# Fitting a nanobody to the helices of MntR

A protein surface that mixes oily side chains with charges of both signs poses a chemical problem: a binder must cover the nonpolar parts while finding partners for the charges it shields from water. The helical site considered here, on the bacterial transcriptional regulator MntR, is such a surface. Every structure and binding effect described below is a computational prediction, not a measurement.

Target sequence: MEKTVPLSENIEDYLETILALQTQNTVARSKDIAEKLDIKRGSVTGMLKKLAARKLINYEPYGYVTLTPEGEKIAKKIEYRHMVLKDFLFRILEVDEARADETACRMEHAMDSQSFKKFVAFIATLDACPYRKQGID

Starting nanobody: QVQLQESGGGLVQAGGSLRLSCAASGSISSFSLMGWYRQAPGKQREFVAISASRLPKYAGSVKGRFTISRDNAKNTVYLQMNSLEPEDTAVYYCNVVTEDDEYWGQGTQVTVSA

Here is the predicted structure of the unmutated complex.
Amino acid sequence: MEKTVPLSENIEDYLETILALQTQNTVARSKDIAEKLDIKRGSVTGMLKKLAARKLINYEPYGYVTLTPEGEKIAKKIEYRHMVLKDFLFRILEVDEARADETACRMEHAMDSQSFKKFVAFIATLDACPYRKQGID
Amino acid sequence: QVQLQESGGGLVQAGGSLRLSCAASGSISSFSLMGWYRQAPGKQREFVAISASRLPKYAGSVKGRFTISRDNAKNTVYLQMNSLEPEDTAVYYCNVVTEDDEYWGQGTQVTVSA
Repeated sequence: MEKTVPLSENIEDYLETILALQTQNTVARSKDIAEKLDIKRGSVTGMLKKLAARKLINYEPYGYVTLTPEGEKIAKKIEYRHMVLKDFLFRILEVDEARADETACRMEHAMDSQSFKKFVAFIATLDACPYRKQGID
Repeated sequence: QVQLQESGGGLVQAGGSLRLSCAASGSISSFSLMGWYRQAPGKQREFVAISASRLPKYAGSVKGRFTISRDNAKNTVYLQMNSLEPEDTAVYYCNVVTEDDEYWGQGTQVTVSA
């Protein structure tokens, strides 16, 4: 059942992308979503109809998309996890920003909520650790 | 328990600058996000900027004009607002996001006159 099953990675990527486009341009458009995800417009249209049916987005005339309150809540949680993982990779592990961004996206799909909480608790100790300036072994 | 104290709001003429600050009291994880939202009269609250320790993200409407920065030792986030326009008039809210919770300040008024 959809209520008891985690959202698919594809749905999560769409919600995160819609939030990012709203942040950048105030509104998201279906053509911008297709471009950012590097997929065909026909695939985008099908998924947007599915997200609207799930009440996660408002799919407006002329291809405009906004998040519902429920969709925004989910998208913000995904964004939080992405930004935390990217900051860890970029700042602590010194991975270049583009690679850190791509890797953070893949890592957030691999972690469930409990694993992510434990991961964040652990990496937070690294900022308090006196050996941090010498790198991570 | 985190409490947020905003400061730096006020009245400024178009083209001017203001610097907002928000100090968080209490202990905050180094992997919290700190940022700013704003709400103009009759409109919904909208995102302005947010930062992890060093990685900022901006709303498109403020990019290039606003700069977010953090003093992690003081648990303080700043918003430098340059080239202000009347459309930037709003109550600006400090926002902190942790793994478990989200915190909001009470807001500070920014008014940009023509």

Numbering is sequential along each chain and follows no antibody scheme. Each step alters the parent, meaning the best design so far. Changed residues always belong to the binder, whose binding loops are CDR1, CDR2 and CDR3.

## The loops along the target's helices

Q: Binder Leu33 rests on target Tyr80 and Met83, Ser51 grazes Met83, and Glu99 meets Tyr80, Phe116 and Lys117. Does tyrosine in place of both Leu33 and Glu99, with phenylalanine in place of Ser51, affect binding?

A: It seems to: predicted binding weakens greatly, and no reliable pose emerges. The added rings may crowd the interface, but no single change can be blamed.

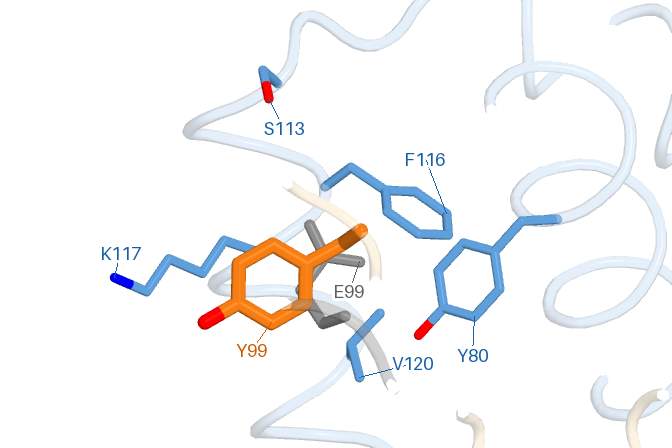
Tyrosine (orange) in place of Glu99 (gray), with target residues including Tyr80, Phe116 and Lys117 in blue. Throughout, dashed lines are the polar contacts of just the one model drawn; the text goes by what most predictions agree on, which may be fewer bonds.

Q: Binder Ser30 hydrogen-bonds to target Asp127. Is binding lower or higher with arginine in place of Ser30?

A: Lower, by prediction. Arginine forms a salt bridge with Asp127, but binder Phe31 leaves target Phe88 and binder Ile50 leaves target Met83. The new charge pair may not repay the lost packing.

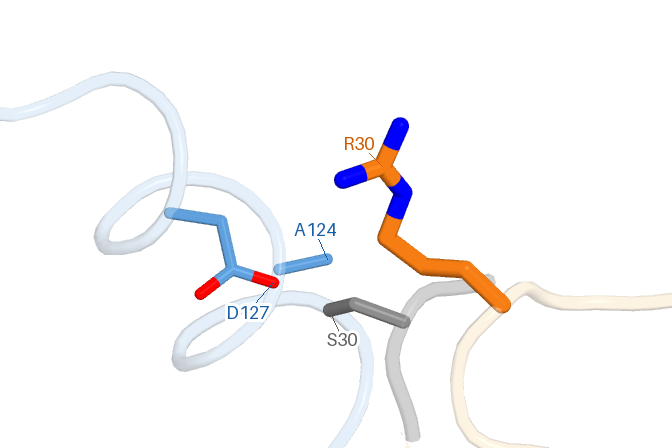
Arginine in place of Ser30, with target Ala124 and Asp127.

Q: Binder Arg54 lies against target Arg91, another positive charge. Is binding gained or reduced with histidine in place of Arg54?

A: Neither; the prediction is essentially unchanged, and the parent stays. Histidine hydrogen-bonds to Arg91 and, through its backbone, to target Asp87. These contacts do not explain why no gain follows.

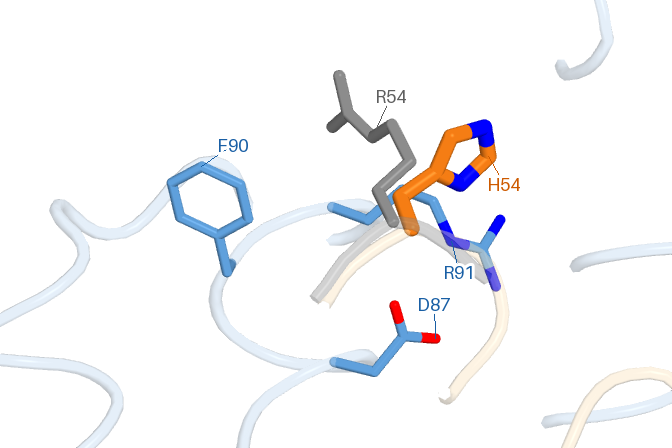
Histidine in place of Arg54, with target Asp87, Phe90 and Arg91.

Q: In CDR1, Phe31 sits among target Val84, Phe88, Ile123 and Ala124. Does leucine in place of Phe31 affect binding?

A: It seems to: predicted binding improves, and this becomes the parent. Leucine trades Phe88 for target Val120, and its backbone hydrogen-bonds to target Tyr80. The backbones of binder Arg54 and Leu55 also bond to target Asp87. The smaller side chain may let both loops settle more comfortably.

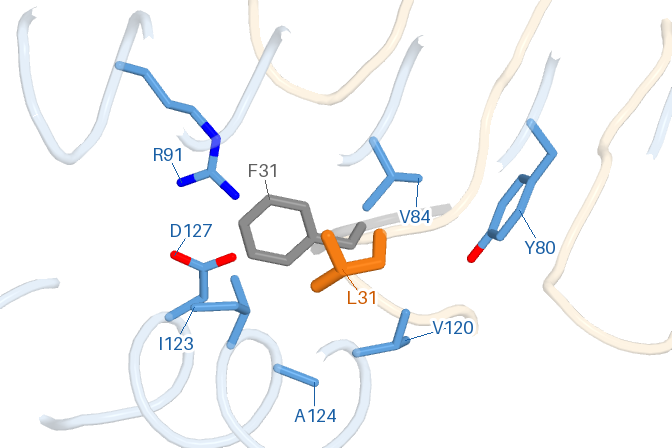
Leucine in place of Phe31, with target Tyr80, Val84, Val120 and Ile123.

Q: Binder Leu31 now occupies that nonpolar patch, while Ser51 and Tyr58 make no lasting contact. Is binding lower or higher with phenylalanine in place of both Leu31 and Tyr58, and leucine in place of Ser51?

A: Neither; predicted binding is about the same, so the parent stays. Phe31 lacks the backbone bond to target Tyr80, and the other two positions remain unengaged. New binder packing on target Glu79 and Met83 may offset the ring's return.

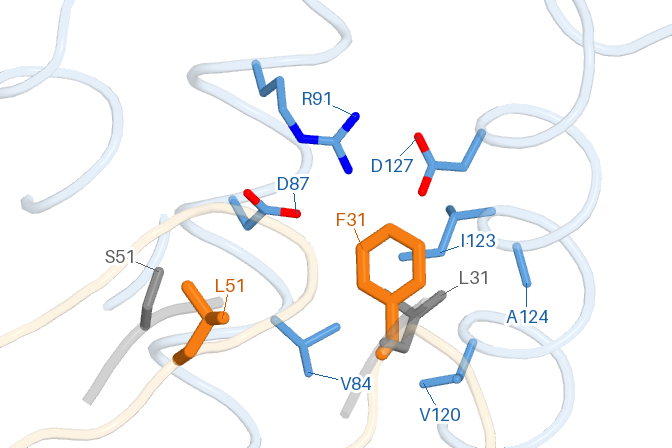
Phenylalanine in place of Leu31 and leucine in place of Ser51, with target Val84, Asp87 and Ile123.

## CDR2 and its neighbors, from target Met83 to Asp127

Q: Binder Ser53 touches target Arg91. Is binding gained or reduced with isoleucine in place of Ser53?

A: Reduced, in the prediction. Isoleucine lies against target Val84 and Asp87 instead, while binder Leu31 loses its bond to target Tyr80 and its contact with Ala124. The branched side chain probably disturbs the seating of CDR1.

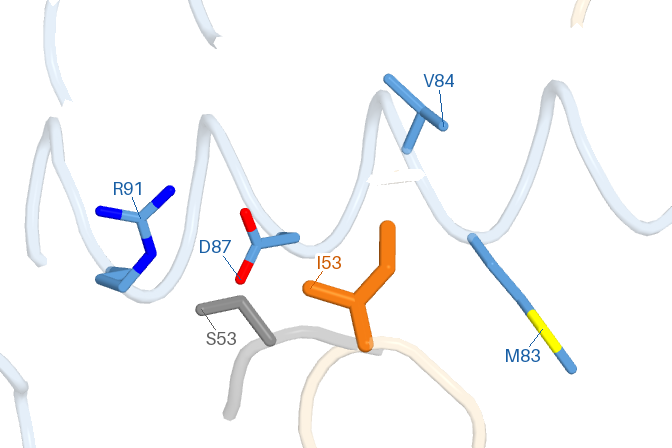
Isoleucine in place of Ser53, with target Val84, Asp87 and Arg91.

Q: Binder Leu33 covers target Tyr80 and Met83, Ile50 shares Met83, and Ser53 touches Arg91. Do alanine in place of Leu33, valine in place of Ile50 and threonine in place of Ser53 affect binding?

A: They seem to: predicted binding weakens sharply. Ala33 keeps only Tyr80, Val50 loses steady contact, and Thr53 moves to target Asp87. Poorer coverage of Met83 is a plausible cause, though the changes are not separated.

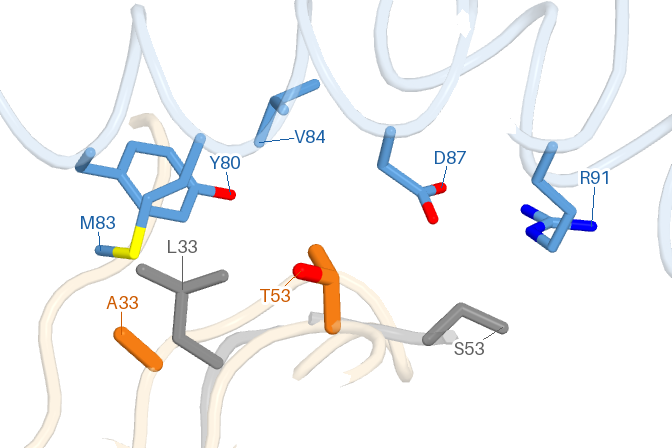
Threonine in place of Ser53 and alanine in place of Leu33, with target Tyr80, Met83 and Asp87.

Q: Binder Arg54 and Leu55 together contact target Lys86, Asp87, Phe90, Arg91 and Glu97, while binder Lys57 pairs with target Glu79 and rests on Met83. Is binding lower or higher with aspartate in place of Arg54, glutamate in place of Leu55 and valine in place of Lys57?

A: Much lower, as modelled, and the binder shifts position. Asp54 pairs with Lys86, but both new acids approach target Glu97, and Val57 merely brushes target Thr23. Repulsion, lost packing and the missing Glu79 salt bridge probably combine.

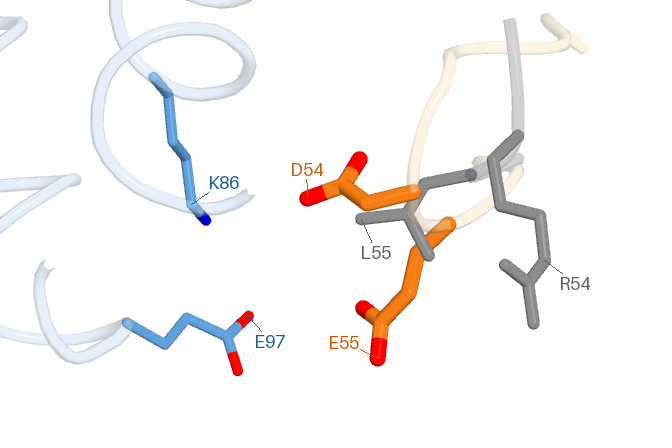
Glutamate in place of Leu55 and aspartate in place of Arg54, with target Lys86 and Glu97 and the parent overlaid on the variant's pose.

Q: Binder Ser30 bonds to target Asp127, Leu31 fills the patch around target Val120, and Glu102 pairs with target Lys76. Is binding gained or reduced with threonine in place of Ser30 and tyrosine in place of both Leu31 and Glu102?

A: Greatly reduced, by prediction. Tyr31 keeps the patch and hydrogen-bonds to target Arg91, but Thr30 disengages and Tyr102 lies against target Lys73. Losing polar links at opposite ends of the site may outweigh the new contacts.

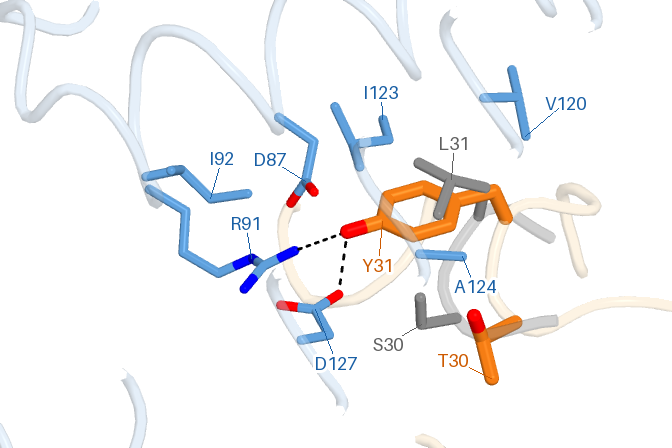
Tyrosine in place of Leu31 and threonine in place of Ser30, with target Arg91, Val120 and Asp127.

Q: Binder Ser53 touches target Arg91, Leu55 meets target Lys86, Asp87, Phe90 and Glu97, and Asp100 pairs with target Lys117. Do isoleucine in place of Ser53, valine in place of Leu55 and tyrosine in place of Asp100 affect binding?

A: They seem to: predicted binding weakens. Ile53 lies on target Met83, Val84 and Asp87, Val55 makes no lasting contact, and Tyr100 touches Lys117 without a salt bridge. Isoleucine is unfavorable alone, so the cost of the others is unclear.

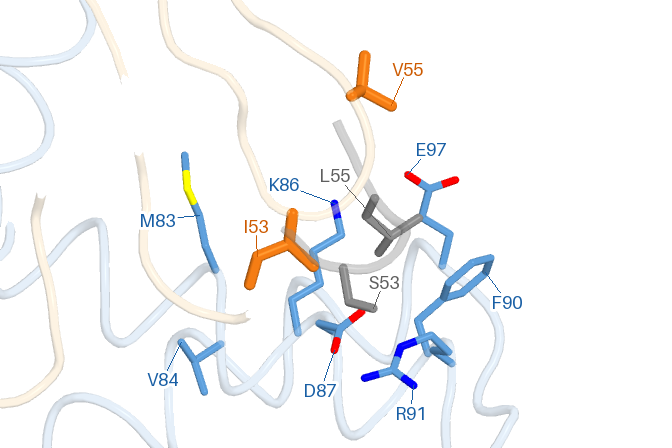
Isoleucine in place of Ser53 and valine in place of Leu55, with target Met83, Asp87 and Phe90.

Q: Binder Leu31 contacts target Tyr80, Val84, Val120, Ile123 and Ala124, Ser53 touches target Arg91, and Val97 grazes Tyr80. Is binding lower or higher with glutamine in place of Leu31, tyrosine in place of Ser53 and asparagine in place of Val97?

A: Higher, as predicted, and all three changes pass into the new parent. Gln31 keeps Tyr80, Val120 and Ile123 and adds a hydrogen bond to target Asp127. Tyr53 spans Arg91 and Asp127, while Asn97 remains marginal. Better engagement of the patch's polar rim may explain the gain, but the credit belongs to the set.

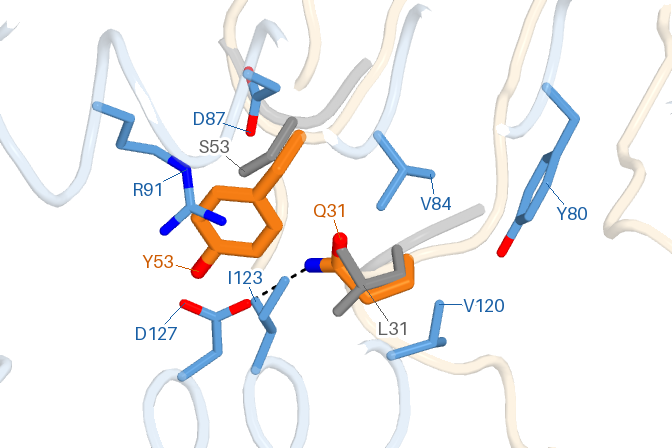
Glutamine in place of Leu31 and tyrosine in place of Ser53, with target Arg91, Val120 and Asp127.

## Around target Tyr80 and Arg91

Q: Binder Leu33 still rests on target Tyr80 and Met83. Is binding gained or reduced with aspartate in place of Leu33?

A: Severely reduced in the prediction, which yields no dependable pose. A short, charged side chain probably pays heavily for leaving water here and cannot replace leucine's packing.

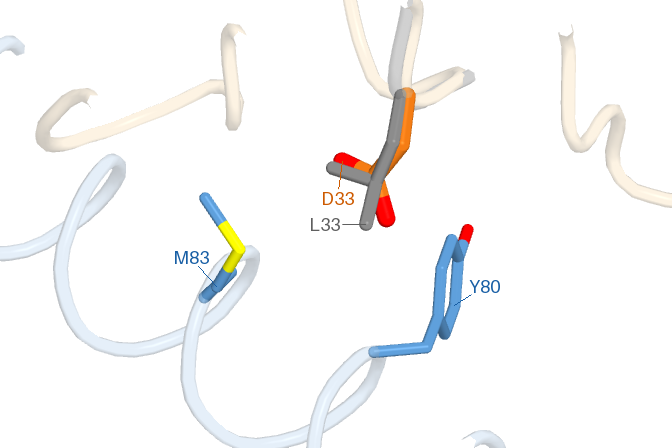
Aspartate in place of Leu33, overlaid on the parent's pose, with target Tyr80 and Met83.

Q: Binder Tyr53 lies against target Arg91 and Asp127. Does glutamine in place of Tyr53 affect binding?

A: It doesn't appear to: predicted binding is about the same, and tyrosine stays. Glutamine keeps the Arg91 contact, suggesting that an aromatic ring is optional here.

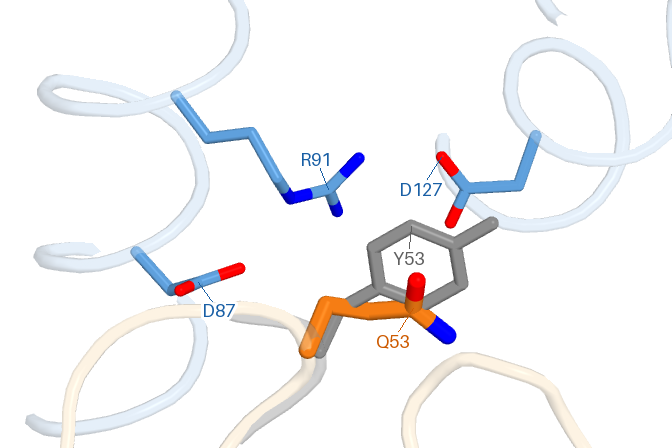
Glutamine in place of Tyr53, with target Asp87, Arg91 and Asp127.

Q: In CDR3, Thr98 leans on target Tyr80. Is binding lower or higher with methionine in place of Thr98?

A: Neither; computed binding is essentially the same, and the parent stays. Methionine only skims Tyr80, while binder Asp100 gains a salt bridge with target Lys77. Small gains and losses may cancel.

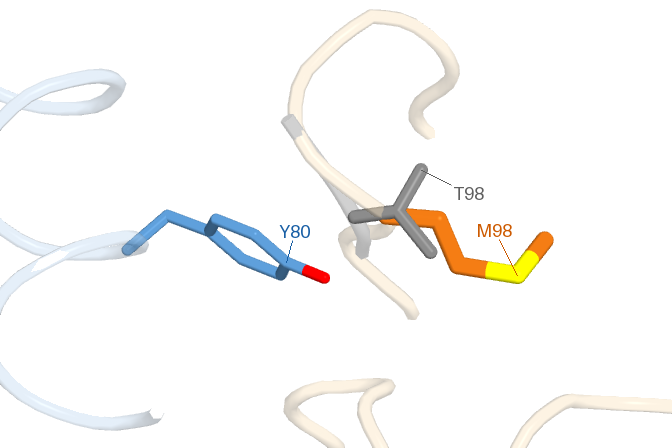
Methionine in place of Thr98, with target Tyr80.

Q: Binder Leu33 covers target Tyr80 and Met83, Ala59 brushes target Thr23, and Glu99 touches target Lys77, Tyr80 and Arg81 while pairing with Lys117. Is binding gained or reduced with alanine in place of Leu33, valine in place of Ala59 and glycine in place of Glu99?

A: Greatly reduced, by prediction, with no trustworthy pose to inspect. Trimming Leu33 and Glu99 presumably removes both packing and charge pairing, though each change's share is unknown.

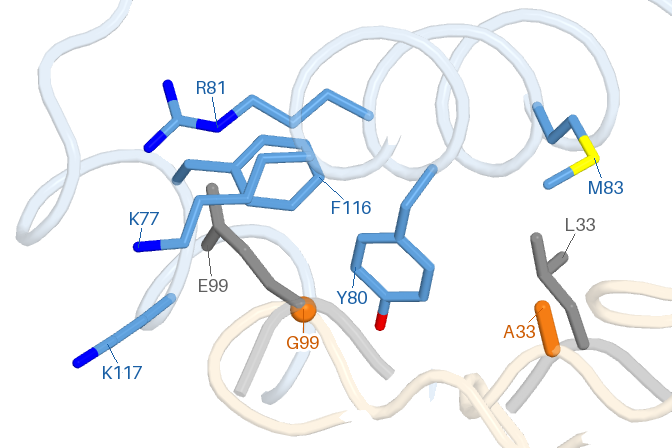
Glycine in place of Glu99 and alanine in place of Leu33, with target Tyr80, Met83 and Lys117.

## Beside target Asp87 and Glu79

Q: Binder Tyr53 spans target Arg91 and Asp127. Does aspartate in place of Tyr53 affect binding?

A: It seems to: predicted binding weakens. Aspartate forms a salt bridge with Arg91 but also sits near target Asp87. Since neutral glutamine is tolerated, repulsion between the acids is a likely cause.

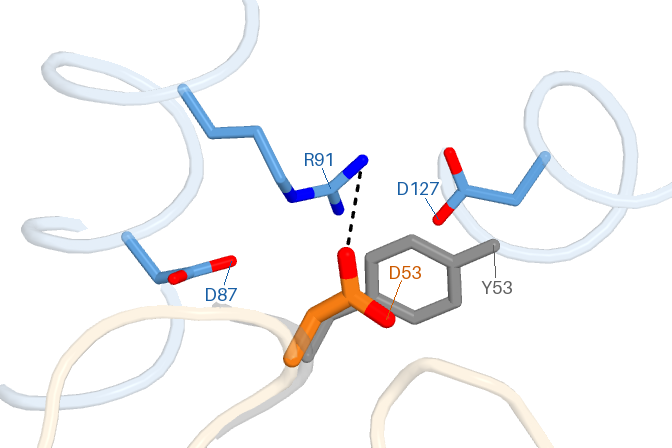
Aspartate in place of Tyr53, with target Asp87, Arg91 and Asp127.

Q: In CDR3, Asn97 scarcely reaches target Tyr80. Is binding lower or higher with arginine in place of Asn97?

A: Higher, in the prediction, and this becomes the parent. Arginine forms a salt bridge with target Glu79, lies along target Lys76 and hydrogen-bonds to that lysine's backbone. Its reach apparently earns enough to outweigh the nearby positive charge.

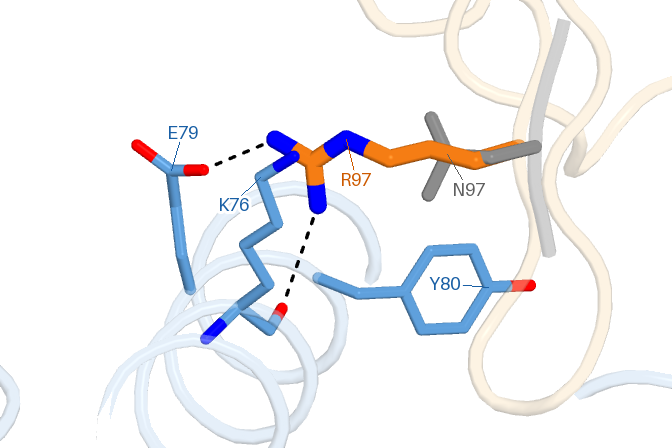
Arginine in place of Asn97, with target Lys76, Glu79 and Tyr80.

Q: In CDR2, Ala52 sits against target Asp87. Is binding gained or reduced with leucine in place of Ala52?

A: Reduced, as modelled. Leucine adds contact with target Met83 and Val84, but binder Ser30 and Gln31 both lose their hydrogen bonds to target Asp127. The extra bulk may nudge CDR1 out of position.

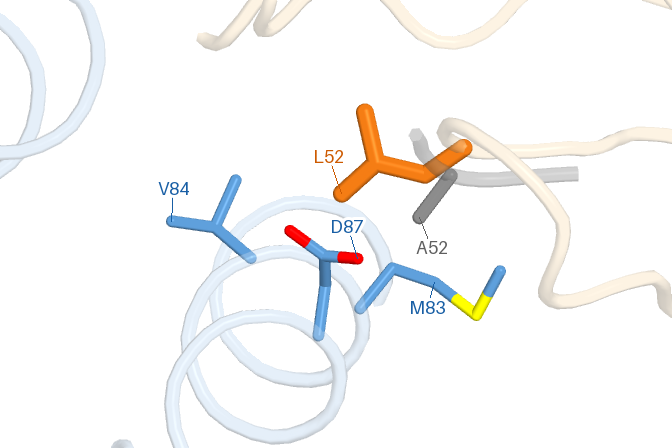
Leucine in place of Ala52, with target Met83, Val84 and Asp87.

## The whole interface

The best design carries glutamine in place of Phe31, tyrosine in place of Ser53 and arginine in place of Val97. It is predicted to bind far better than the starting nanobody, and its interface is modelled with confidence.

Final nanobody: QVQLQESGGGLVQAGGSLRLSCAASGSISSQSLMGWYRQAPGKQREFVAISAYRLPKYAGSVKGRFTISRDNAKNTVYLQMNSLEPEDTAVYYCNVRTEDDEYWGQGTQVTVSA

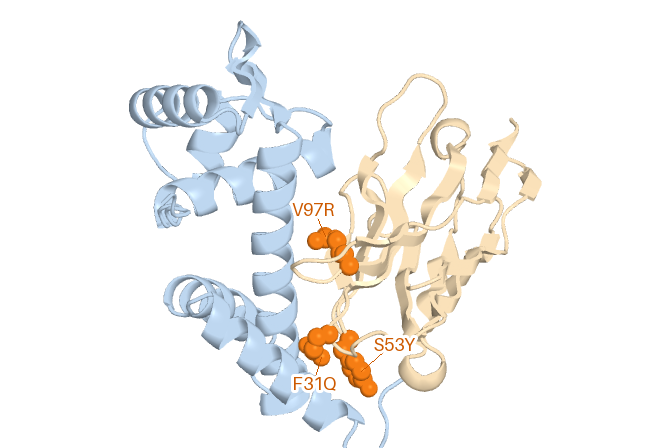
The final complex, with the target pale blue, the binder pale orange and side chains that differ from the start as orange spheres.

The predictions favor a nonpolar center, with binder Leu33 on target Tyr80 and Met83, supported by binder Ile50. Every variant lacking Leu33 fares far worse, although only aspartate is tested alone. At binder position 31, they favor a flexible side chain reaching target Val120 and Ile123: leucine, or glutamine, which in the company of other changes also bonds to target Asp127.

In CDR2, they favor small Ala52 and a neutral tyrosine or glutamine at position 53 against target Arg91. The best design also keeps binder Leu55 on target Phe90 and binder Lys57 paired with target Glu79. In CDR3, they favor Arg97 reaching that same glutamate, while binder Glu99, Asp100 and Glu102 remain matched to the target's Lys76, Lys77, Arg81 and Lys117.

They disfavor arginine at binder position 30, aspartate at 33, leucine at 52, isoleucine or aspartate at 53, and probably acids at 54 and 55. On this surface, an added salt bridge or a larger side chain is best avoided when it costs the neighboring residues their fit.